# Shaping an antibody against SdhE, side chain by side chain

The surface this antibody covered on SdhE, a bacterial FAD assembly factor, was a mix of helices and loops. It took in an arginine-rich region near the amino terminus and a stretch further along the chain where several aspartates clustered.

Target sequence: MDIHNKARIHWACRRGMRELDISIMPFFEHEYDSLSDEEKRIFVRLLQSDDPDLFNWLMNHGKPADAELEQMVRLIQTRNRERGPVAI

Starting antibody Fv: VH: QVQLVQSGAEVKKPGSSVKVSCKASGGFASRSAISWVRQAPGQGLEWMGWILPKDGKTNYAQKFQGRVIITADESSNTAYMELNSLKSEDTAVYYCAKGYYHYDVGGELKVSNRFDIWGQGTMVTVSS VL: DIVLTQTPLSLPVSLGDQASISCRSSQSVLDEDGNTYLHWYLQKPGQSPKLLIYKVLNRASGVPDRFSGSGSGTDFTLKISRVEAEDLGVYFCSQVNSGGTGTFGAGTKLELK

Computed backbone of the complex, before any changes:
Amino acid sequence: MDIHNKARIHWACRRGMRELDISIMPFFEHEYDSLSDEEKRIFVRLLQSDDPDLFNWLMNHGKPADAELEQMVRLIQTRNRERGPVAI
Amino acid sequence: QVQLVQSGAEVKKPGSSVKVSCKASGGFASRSAISWVRQAPGQGLEWMGWILPKDGKTNYAQKFQGRVIITADESSNTAYMELNSLKSEDTAVYYCAKGYYHYDVGGELKVSNRFDIWGQGTMVTVSS
Amino acid sequence: DIVLTQTPLSLPVSLGDQASISCRSSQSVLDEDGNTYLHWYLQKPGQSPKLLIYKVLNRASGVPDRFSGSGSGTDFTLKISRVEAEDLGVYFCSQVNSGGTGTFGAGTKLELK
């Protein structure tokens, strides 16, 4: 996966579900460039998850079986909480 | 909570066609795919094809190409599977099932065929 | 099409046993997006199939933790740590390839000895 094609990654962040769009897109816009290359690969892999999984994980209704994806979900939640509410 | 409710059982003659409906009670989500899967009596599951209701894109198993038509009507939240030129070996329970799709970072469509929700099944019997 | 071969086709057990069901694919089911689209379903008599495990490892909502999936490449396993009566039925593995074409294995019947 190409972690440097930000236009494609930006497009992949847009899910069409409000709960996801207010979590994933702001994280990408504000935090992605500060991630290590390995963290970027994990984020891009997380985007390949189905919408109900992303929703449930980000809303704390379960967790990924994959430890790297779990850590990325927690990172998204932490950075979003520290940055505060966003408007879409 | 989405539920898939299918039309009732059908008895058909060889050479005829059948059209089974599948209504999504909560409507189609934006990233949903509807698959059709059949099961002949005492046999396993056989994937027939899917539709992406939002944009009408379909994909059919090679075995059914040319005989199956899968459609969807967003206004009624209903998907349809039509199977033509029926033969006795088409006797089966026909299920619709809801899955998901996304576009990967390369822009390729990925349909997961992860079927979280299944319709109740529609028995189609083909006999002379 | 990718052929999925399940073994065994019939698995007699006693309640409380560990059960292990194999699914082998004719070619790798790892997609270029990093996902392995290999899933497991249980069908009880007279019922529609129900999703147990998706993408090799993930339990579907409401599925007990006695169910686990593992494997990679072409070899996949579903394990039940302690079989309960509600677990009896037919287990199917399934996959979808990069072109969006799905197949199922033939099924494994989990039944009492």
């Amino acid at each position: 996966m190409d972690i440097h094609n930000k236009a494609r990654i930006h497009w992949a962040c847009r899910r069409g579900m409000r709960e996801l769009d207010i979590s994933i897109m702001p994280f990408f816009e504000h935090e992605y460039d500060s991630l290590s290359d390995e963290e970027k690969r994990i984020f891009v892999r997380l985007l390949q998850s189905d919408d109900p999984d992303l929703f449930n994980w980000l809303m704390n209704h379960g967790k990924p079986a994959d430890a790297e994806l779990e850590q990325m979900v927690r990172l998204i939640q932490t950075r979003n909480r520290e940055r505060g509410p966003v408007a879409i | 909570q989405v539920q898939l409710v299918q039309s009732g059982a059908e008895v058909k003659k060889p050479g005829s066609s059948v059209k089974v409906s599948c209504k999504a009670s909560g409507g189609f989500a934006s990233r949903s795919a509807i698959s059709w899967v059949r099961q002949a009596p005492g046999q396993g599951l056989e994937w027939m094809g899917w539709i992406l209701p939002k944009d009408g894109k379909t994909n059919y198993a090679q075995k059914f190409q040319g005989r199956v038509i899968i459609t969807a009507d967003e206004s009624s939240n209903t998907a349809y599977m039509e199977l033509n030129s029926l033969k006795s070996e088409d006797t089966a329970v026909y299920y619709c099932a809801k899955g998901y799709y996304h576009y990967d970072v390369g822009g390729e469509l990925k349909v997961s065929n992860r079927f979280d929700i299944w319709g109740q099944g529609t028995m189609v019997t083909v006999s002379s | 099409d990718i052929v999925l071969t399940q073994t065994p086709l019939s698995l007699p057990v006693s309640l409380g046993d560990q059960a292990s069901i194999s699914c082998r694919s004719s070619q790798s089911v790892l997609d270029e997006d990093g996902n392995t689209y290999l899933h497991w379903y249980l069908q009880k008599p007279g019922q529609s199939p129900k999703l147990l495990i998706y993408k090799v490892l993930n339990r579907a909502s409401g599925v007990p933790d006695r169910f686990s999936g593992s494997g990679s490449g072409t070899d996949f396993t579903l394990k039940i740590s302690r079989v309960e009566a509600e677990d009896l039925g037919v287990y199917f593995c399934s996959q979808v390839n990069s072109g969006g074409t799905g197949t199922f294995g033939a099924g494994t019947k989990l039944e009492l000895k």

Every structure and outcome here was computed, not measured. A script chose mutations and applied them to the best design so far, the incumbent. Antibody residues are marked heavy or light and numbered sequentially along each chain; all others belong to SdhE.

## Round 1: heavy G106Y and light D33F/N35V

Heavy G106Y with light D33F/N35V strengthened predicted binding. In CDR-L1, light Asp33 had only grazed Met1 and Gln48, whereas phenylalanine lay against both and against Val44. Light Val35 traded a hydrogen bond to the Gln48 backbone for packing against that residue. In CDR-H3, heavy Tyr106 reached Asp2 and bonded to its backbone.

Elsewhere, light Lys55 gained a salt bridge to Asp50, and heavy Tyr103 left Trp11. Burying more nonpolar surface plausibly helped, though the three mutations shared the credit. All were carried forward.

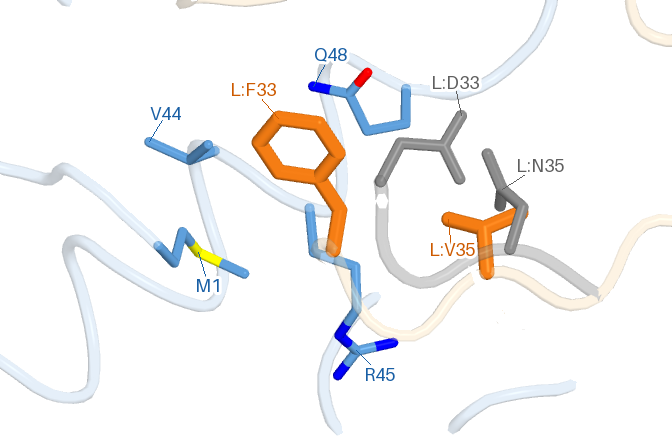
Light D33F/N35V near target Met1, Val44, Arg45 and Gln48, with old side chains gray, new ones orange and target residues blue. The close-ups each come from a single predicted structure, whose polar contacts are dashed; some don't hold up in repeat predictions, and the text doesn't count them.

## Round 2: light F33E

The mutation modeled here was light F33E, and it appeared to impair binding severely. Glutamate kept the contact with Gln48 but lost Met1 and Val44, while heavy Tyr106 shifted toward the Met1 backbone. A charged carboxylate was probably a poor partner for the two greasy side chains the ring had covered. The incumbent stayed.

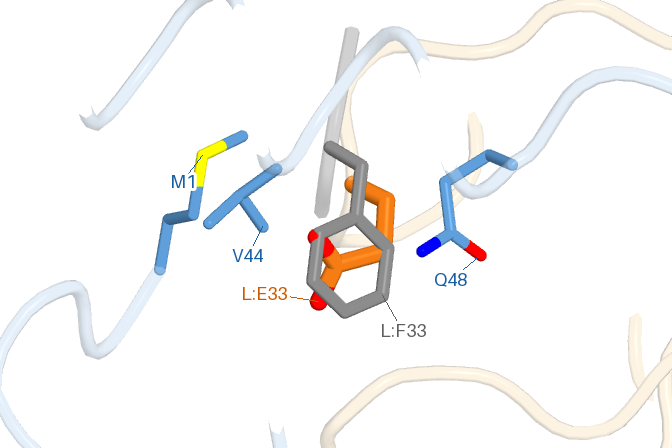
Light F33E beside target Met1, Val44 and Gln48.

## Round 3: heavy Y100V and light Y37W

The predicted verdict on heavy Y100V with light Y37W was worse binding. Heavy Tyr100 had rested against Asp50 and Pro52, and the shorter valine reached only Asp50. Light Trp37 merely brushed Gln48, as the tyrosine had. Heavy Tyr103 regained Trp11, but heavy Arg31 lost its hydrogen bond to the Arg14 backbone. Uncovering Pro52 may have contributed, and the pair was dropped.

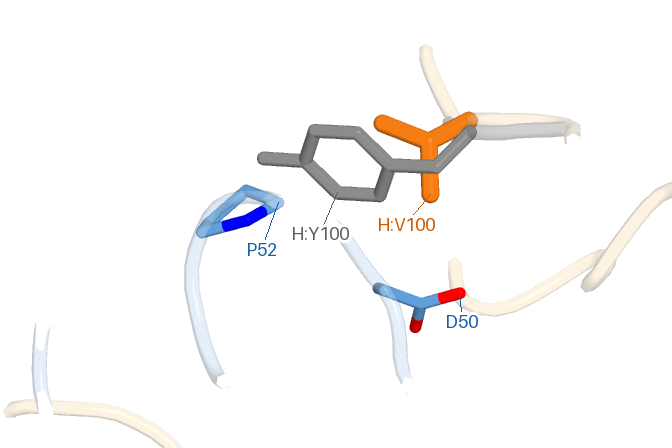
Heavy Y100V beside target Asp50 and Pro52.

## Round 4: heavy V105I

Heavy V105I strengthened computed binding and entered the incumbent. Both side chains sat against Ile9 and Val44, so no new partner appeared. Isoleucine keeps valine's branch near the backbone and adds a carbon, which probably filled this hydrophobic spot more snugly.

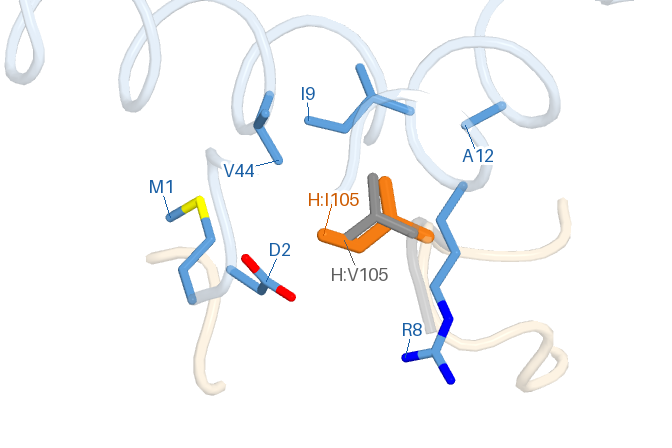
Heavy V105I among target Met1, Asp2, Arg8, Ile9, Ala12 and Val44.

## Round 5: light V29L

When light V29L was modeled, it appeared to enhance binding, and it was kept. Neither residue made lasting contact with SdhE, so the contacts did not explain the gain. An effect on the shape of CDR-L1 was one possibility.

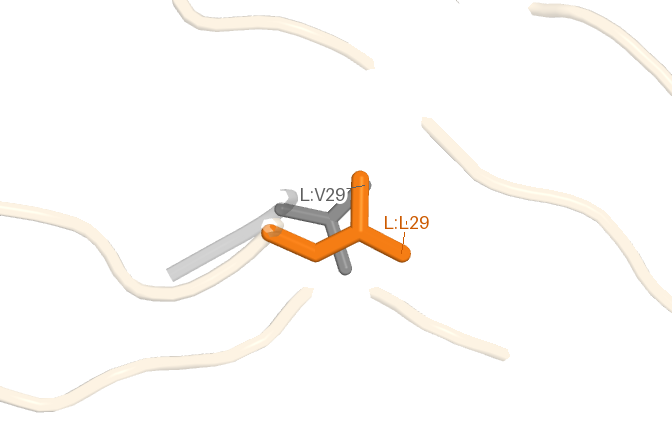
Light V29L, with no target residue close enough to draw.

## Round 6: heavy D55L/R114K

For heavy D55L/R114K, the predicted verdict was improved binding. Heavy Lys114 preserved arginine's salt bridges to Asp50 and Asp53, while heavy position 55, in CDR-H2, had no stable target partner before or after. Light Val35 picked up Arg45, but light Lys55 lost its salt bridge and heavy Tyr106 its packing against Asp2. These exchanges offered no clear cause. Both mutations joined the incumbent.

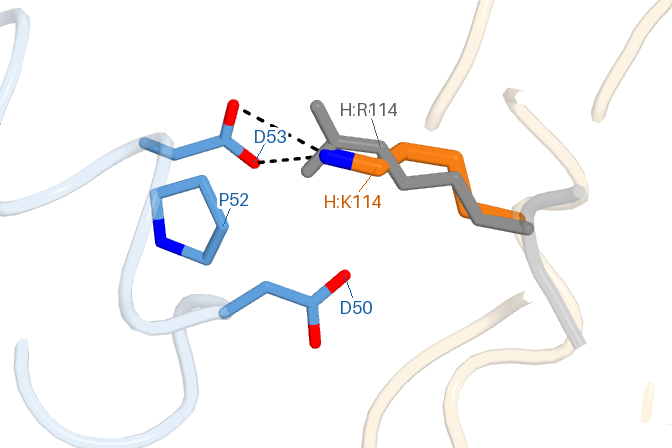
Heavy R114K near target Asp50, Pro52 and Asp53.

## Round 7: heavy K57E and light Y37N/L57S

Heavy K57E with light Y37N/L57S strengthened predicted binding, and all three were retained. They were peripheral: heavy position 57 never settled against the target, light Asn37 gave up a faint touch on Gln48, and light Ser57 skimmed Ala65 as leucine had.

Around them, heavy Ser30 met Gly16, light Tyr54 met Trp57, and heavy Tyr103 slipped off Trp11. The charge of heavy Arg31 also no longer crowded that of Arg15. The benefit may therefore have been indirect.

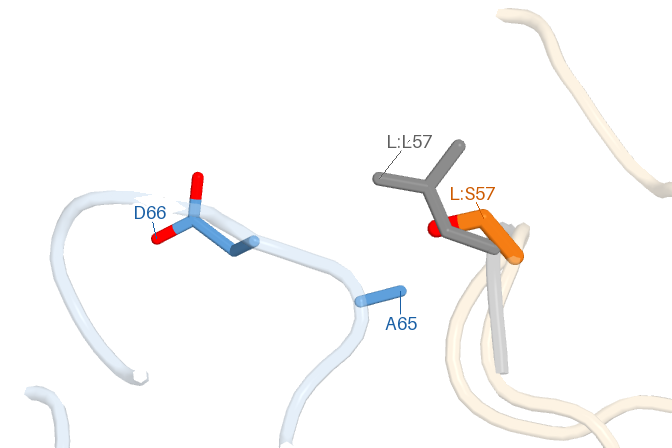
Light L57S near target Ala65 and Asp66.

## Round 8: heavy R31E/Y100F and light Y54W

Modeled together, heavy R31E/Y100F and light Y54W appeared to impair binding greatly. Heavy Arg31 had leaned on Arg15, whereas glutamate ended up near the similarly charged Asp51. In the framework, light Trp54 still covered Asp53 and Trp57 but lacked tyrosine's hydrogen bond to Asp53. Heavy Phe100 kept Asp50 and Pro52. Repulsion and the missing bond were plausible causes, though neither was isolated. The incumbent held.

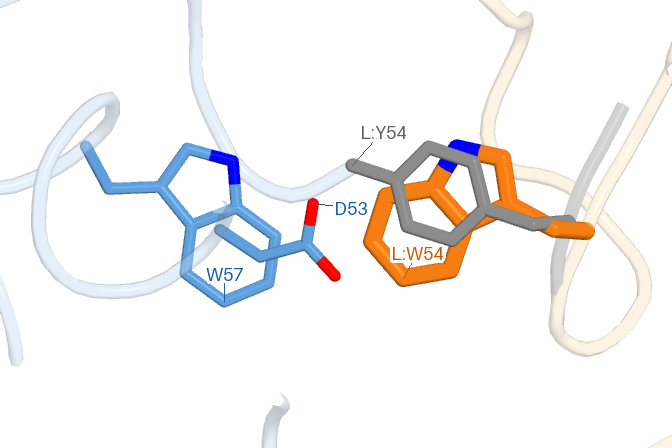
Light Y54W beside target Asp53 and Trp57.

## Round 9: heavy I105L

The computed verdict on heavy I105L was worse binding, so isoleucine remained. Leucine still touched Ile9 and Val44 but lost the contact with Asp2 that isoleucine made in this incumbent. Heavy Tyr106 also lost its bond to the Asp2 backbone, and light Phe33 parted from Val44. Since these isomers differ in branching, shape apparently mattered as well as hydrophobicity.

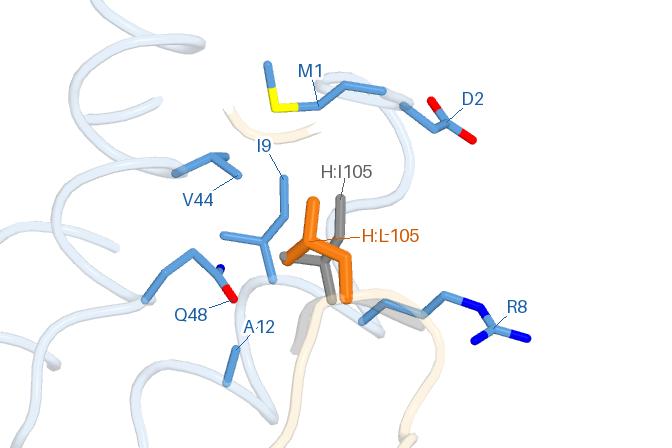
Heavy I105L among target Met1, Asp2, Arg8, Ile9, Ala12, Val44 and Gln48.

## Round 10: heavy Y100H/G107T and light N58S

Heavy Y100H/G107T with light N58S sharply weakened predicted binding. Heavy His100 stayed against Asp50 and Pro52, and heavy Thr107 added contact with Trp11. However, shortening light Asn58 removed a hydrogen bond to the Ala65 backbone, and the Gly16 and Trp57 contacts disappeared. Heavy Arg31 bonded to the Arg14 backbone but again approached the charge of Arg15. The losses seemingly outweighed the additions, and nothing was kept.

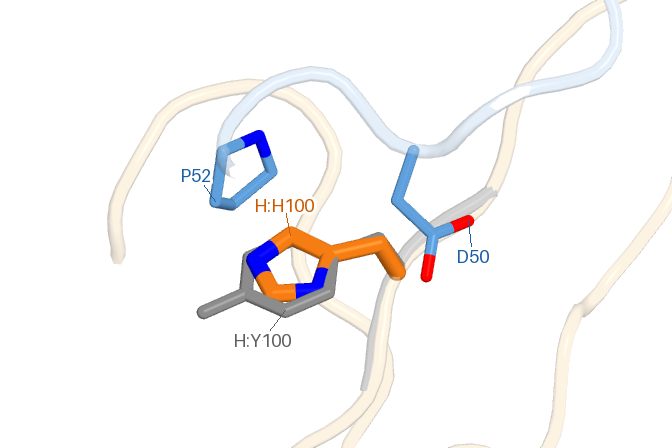
Heavy Y100H beside target Asp50 and Pro52.

## Round 11: heavy Y100K and light G34D/V35Q

This round modeled heavy Y100K with light G34D/V35Q, which appeared to impair binding badly. The variant could not be placed reliably on SdhE, leaving its contacts unknown. In the incumbent, heavy Tyr100 covered Asp50 and Pro52, light Gly34 grazed Arg45, and light Val35 lay along Arg45 and Gln48. Charged and polar replacements may have spoiled that packing. They were discarded.

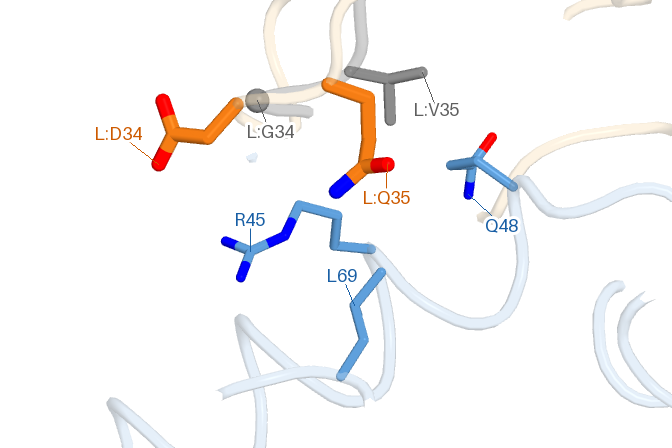
Light G34D/V35Q laid onto the earlier design's pose, near target Arg45, Gln48 and Leu69.

## Round 12: heavy S30R/Y106S and light F33I

For heavy S30R/Y106S with light F33I, the prediction was far worse binding. Again, no trustworthy arrangement emerged. The mutations put a bulky charge where heavy Ser30 had met Gly16, and removed both the tyrosine that bonded to Asp2 and the ring spanning Met1, Val44 and Gln48. Any of these could have hurt, and the incumbent stood.

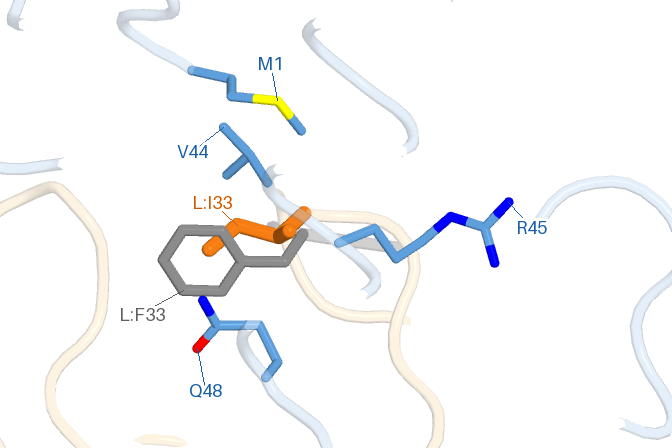
Light F33I near target Met1, Val44, Arg45 and Gln48.

## Round 13: light F33E/Y54E

Light F33E/Y54E greatly weakened predicted binding and was rejected. The complex was too uncertain to read new contacts from. Light F33E had already fared badly alone, and replacing light Tyr54 would be expected to set a negative charge beside Asp53, its former hydrogen-bond partner, while taking the ring away from Trp57.

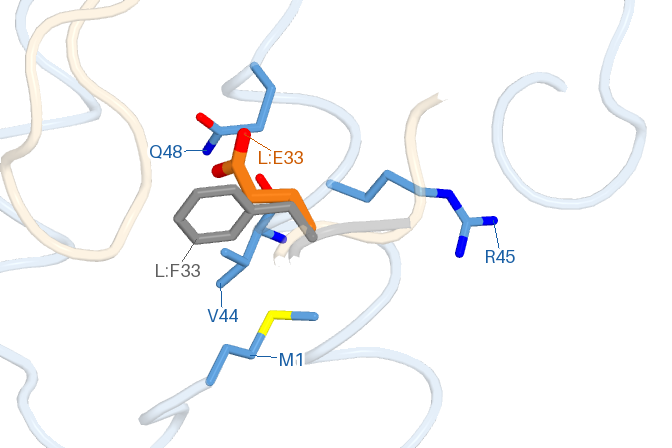
Light F33E laid onto the earlier design's pose, near target Met1, Val44, Arg45 and Gln48.

## Round 14: heavy Y103L/Y106W and light G34Y

In the model, heavy Y103L/Y106W with light G34Y appeared to impair binding severely. Heavy Trp106 pressed against Asp2 and Arg8 but lost the hydrogen bonds to both. Heavy Leu103 only skimmed Ala12, and light Tyr34 reached Met1. Among other shifts, heavy Ile105 exchanged Val44 for Arg8, and the Gly16 and Trp57 contacts vanished. The added bulk may have displaced a close fit. The incumbent was unchanged.

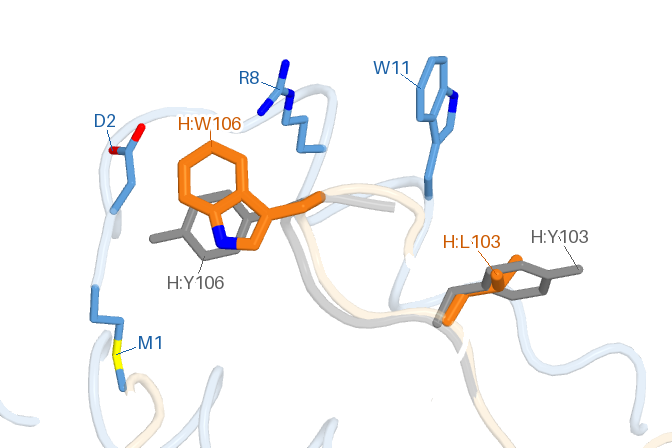
Heavy Y103L/Y106W near target Met1, Asp2, Arg8 and Trp11.

## Round 15: heavy Y106G/K114R and light S57L

The predicted verdict on heavy Y106G/K114R with light S57L, all returns to starting residues, was worse binding. Heavy Gly106 kept its backbone bond to Arg8 but lost the bond to Asp2. Heavy Arg114 maintained the salt bridges, and light Leu57 settled against Ala65. New polar contacts with Gln48 and Asp50 apparently did not offset the missing tyrosine, renewed charge crowding at Arg15, and lost packing at Gly16, Arg45 and Trp57. The reversions were dropped.

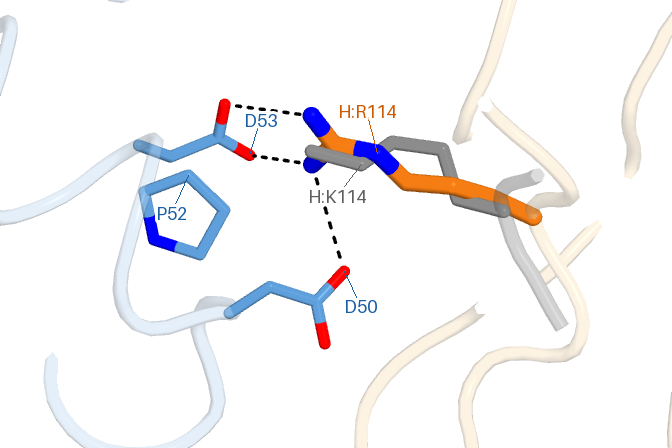
Heavy K114R near target Asp50, Pro52 and Asp53.

## What SdhE wants from a binder

The best design was the incumbent from round 7, carrying heavy D55L/K57E/V105I/G106Y/R114K and light V29L/D33F/N35V/Y37N/L57S. Its interface was confidently modeled, and its predicted binding was far better than the start's.

Final sequence: VH: QVQLVQSGAEVKKPGSSVKVSCKASGGFASRSAISWVRQAPGQGLEWMGWILPKLGETNYAQKFQGRVIITADESSNTAYMELNSLKSEDTAVYYCAKGYYHYDIYGELKVSNKFDIWGQGTMVTVSS VL: DIVLTQTPLSLPVSLGDQASISCRSSQSLLDEFGVTNLHWYLQKPGQSPKLLIYKVSNRASGVPDRFSGSGSGTDFTLKISRVEAEDLGVYFCSQVNSGGTGTFGAGTKLELK

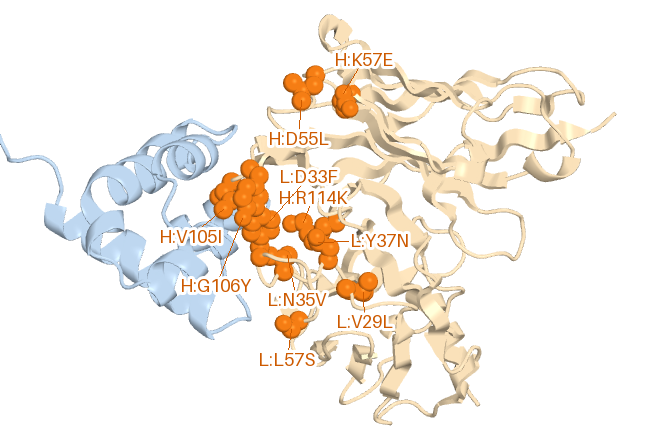
The whole final complex, with the target pale blue, the binder pale orange and side chains that differ from the start as orange spheres.

The predictions most clearly favored well-fitted hydrophobic side chains around Met1, Ile9 and Val44. Single mutations supported phenylalanine over glutamate at light 33, and isoleucine over valine or leucine at heavy 105. Away from the interface, they favored leucine at light 29.

The remaining preferences rested on contacts and combined mutations, and were less certain. The acidic stretch was met by a positive charge at heavy 114, bridging Asp50 and Asp53, with tyrosines at heavy 100 over Pro52 and at light 54 bonding to Asp53. Heavy Tyr106 and light Asn58 bonded to the target backbone, while heavy His102 and light Val35 engaged Gln48.

The predictions argued against acidic residues facing the hydrophobic patch or the aspartates, against combinations that replaced heavy Tyr100, and against larger rings that sacrificed existing hydrogen bonds.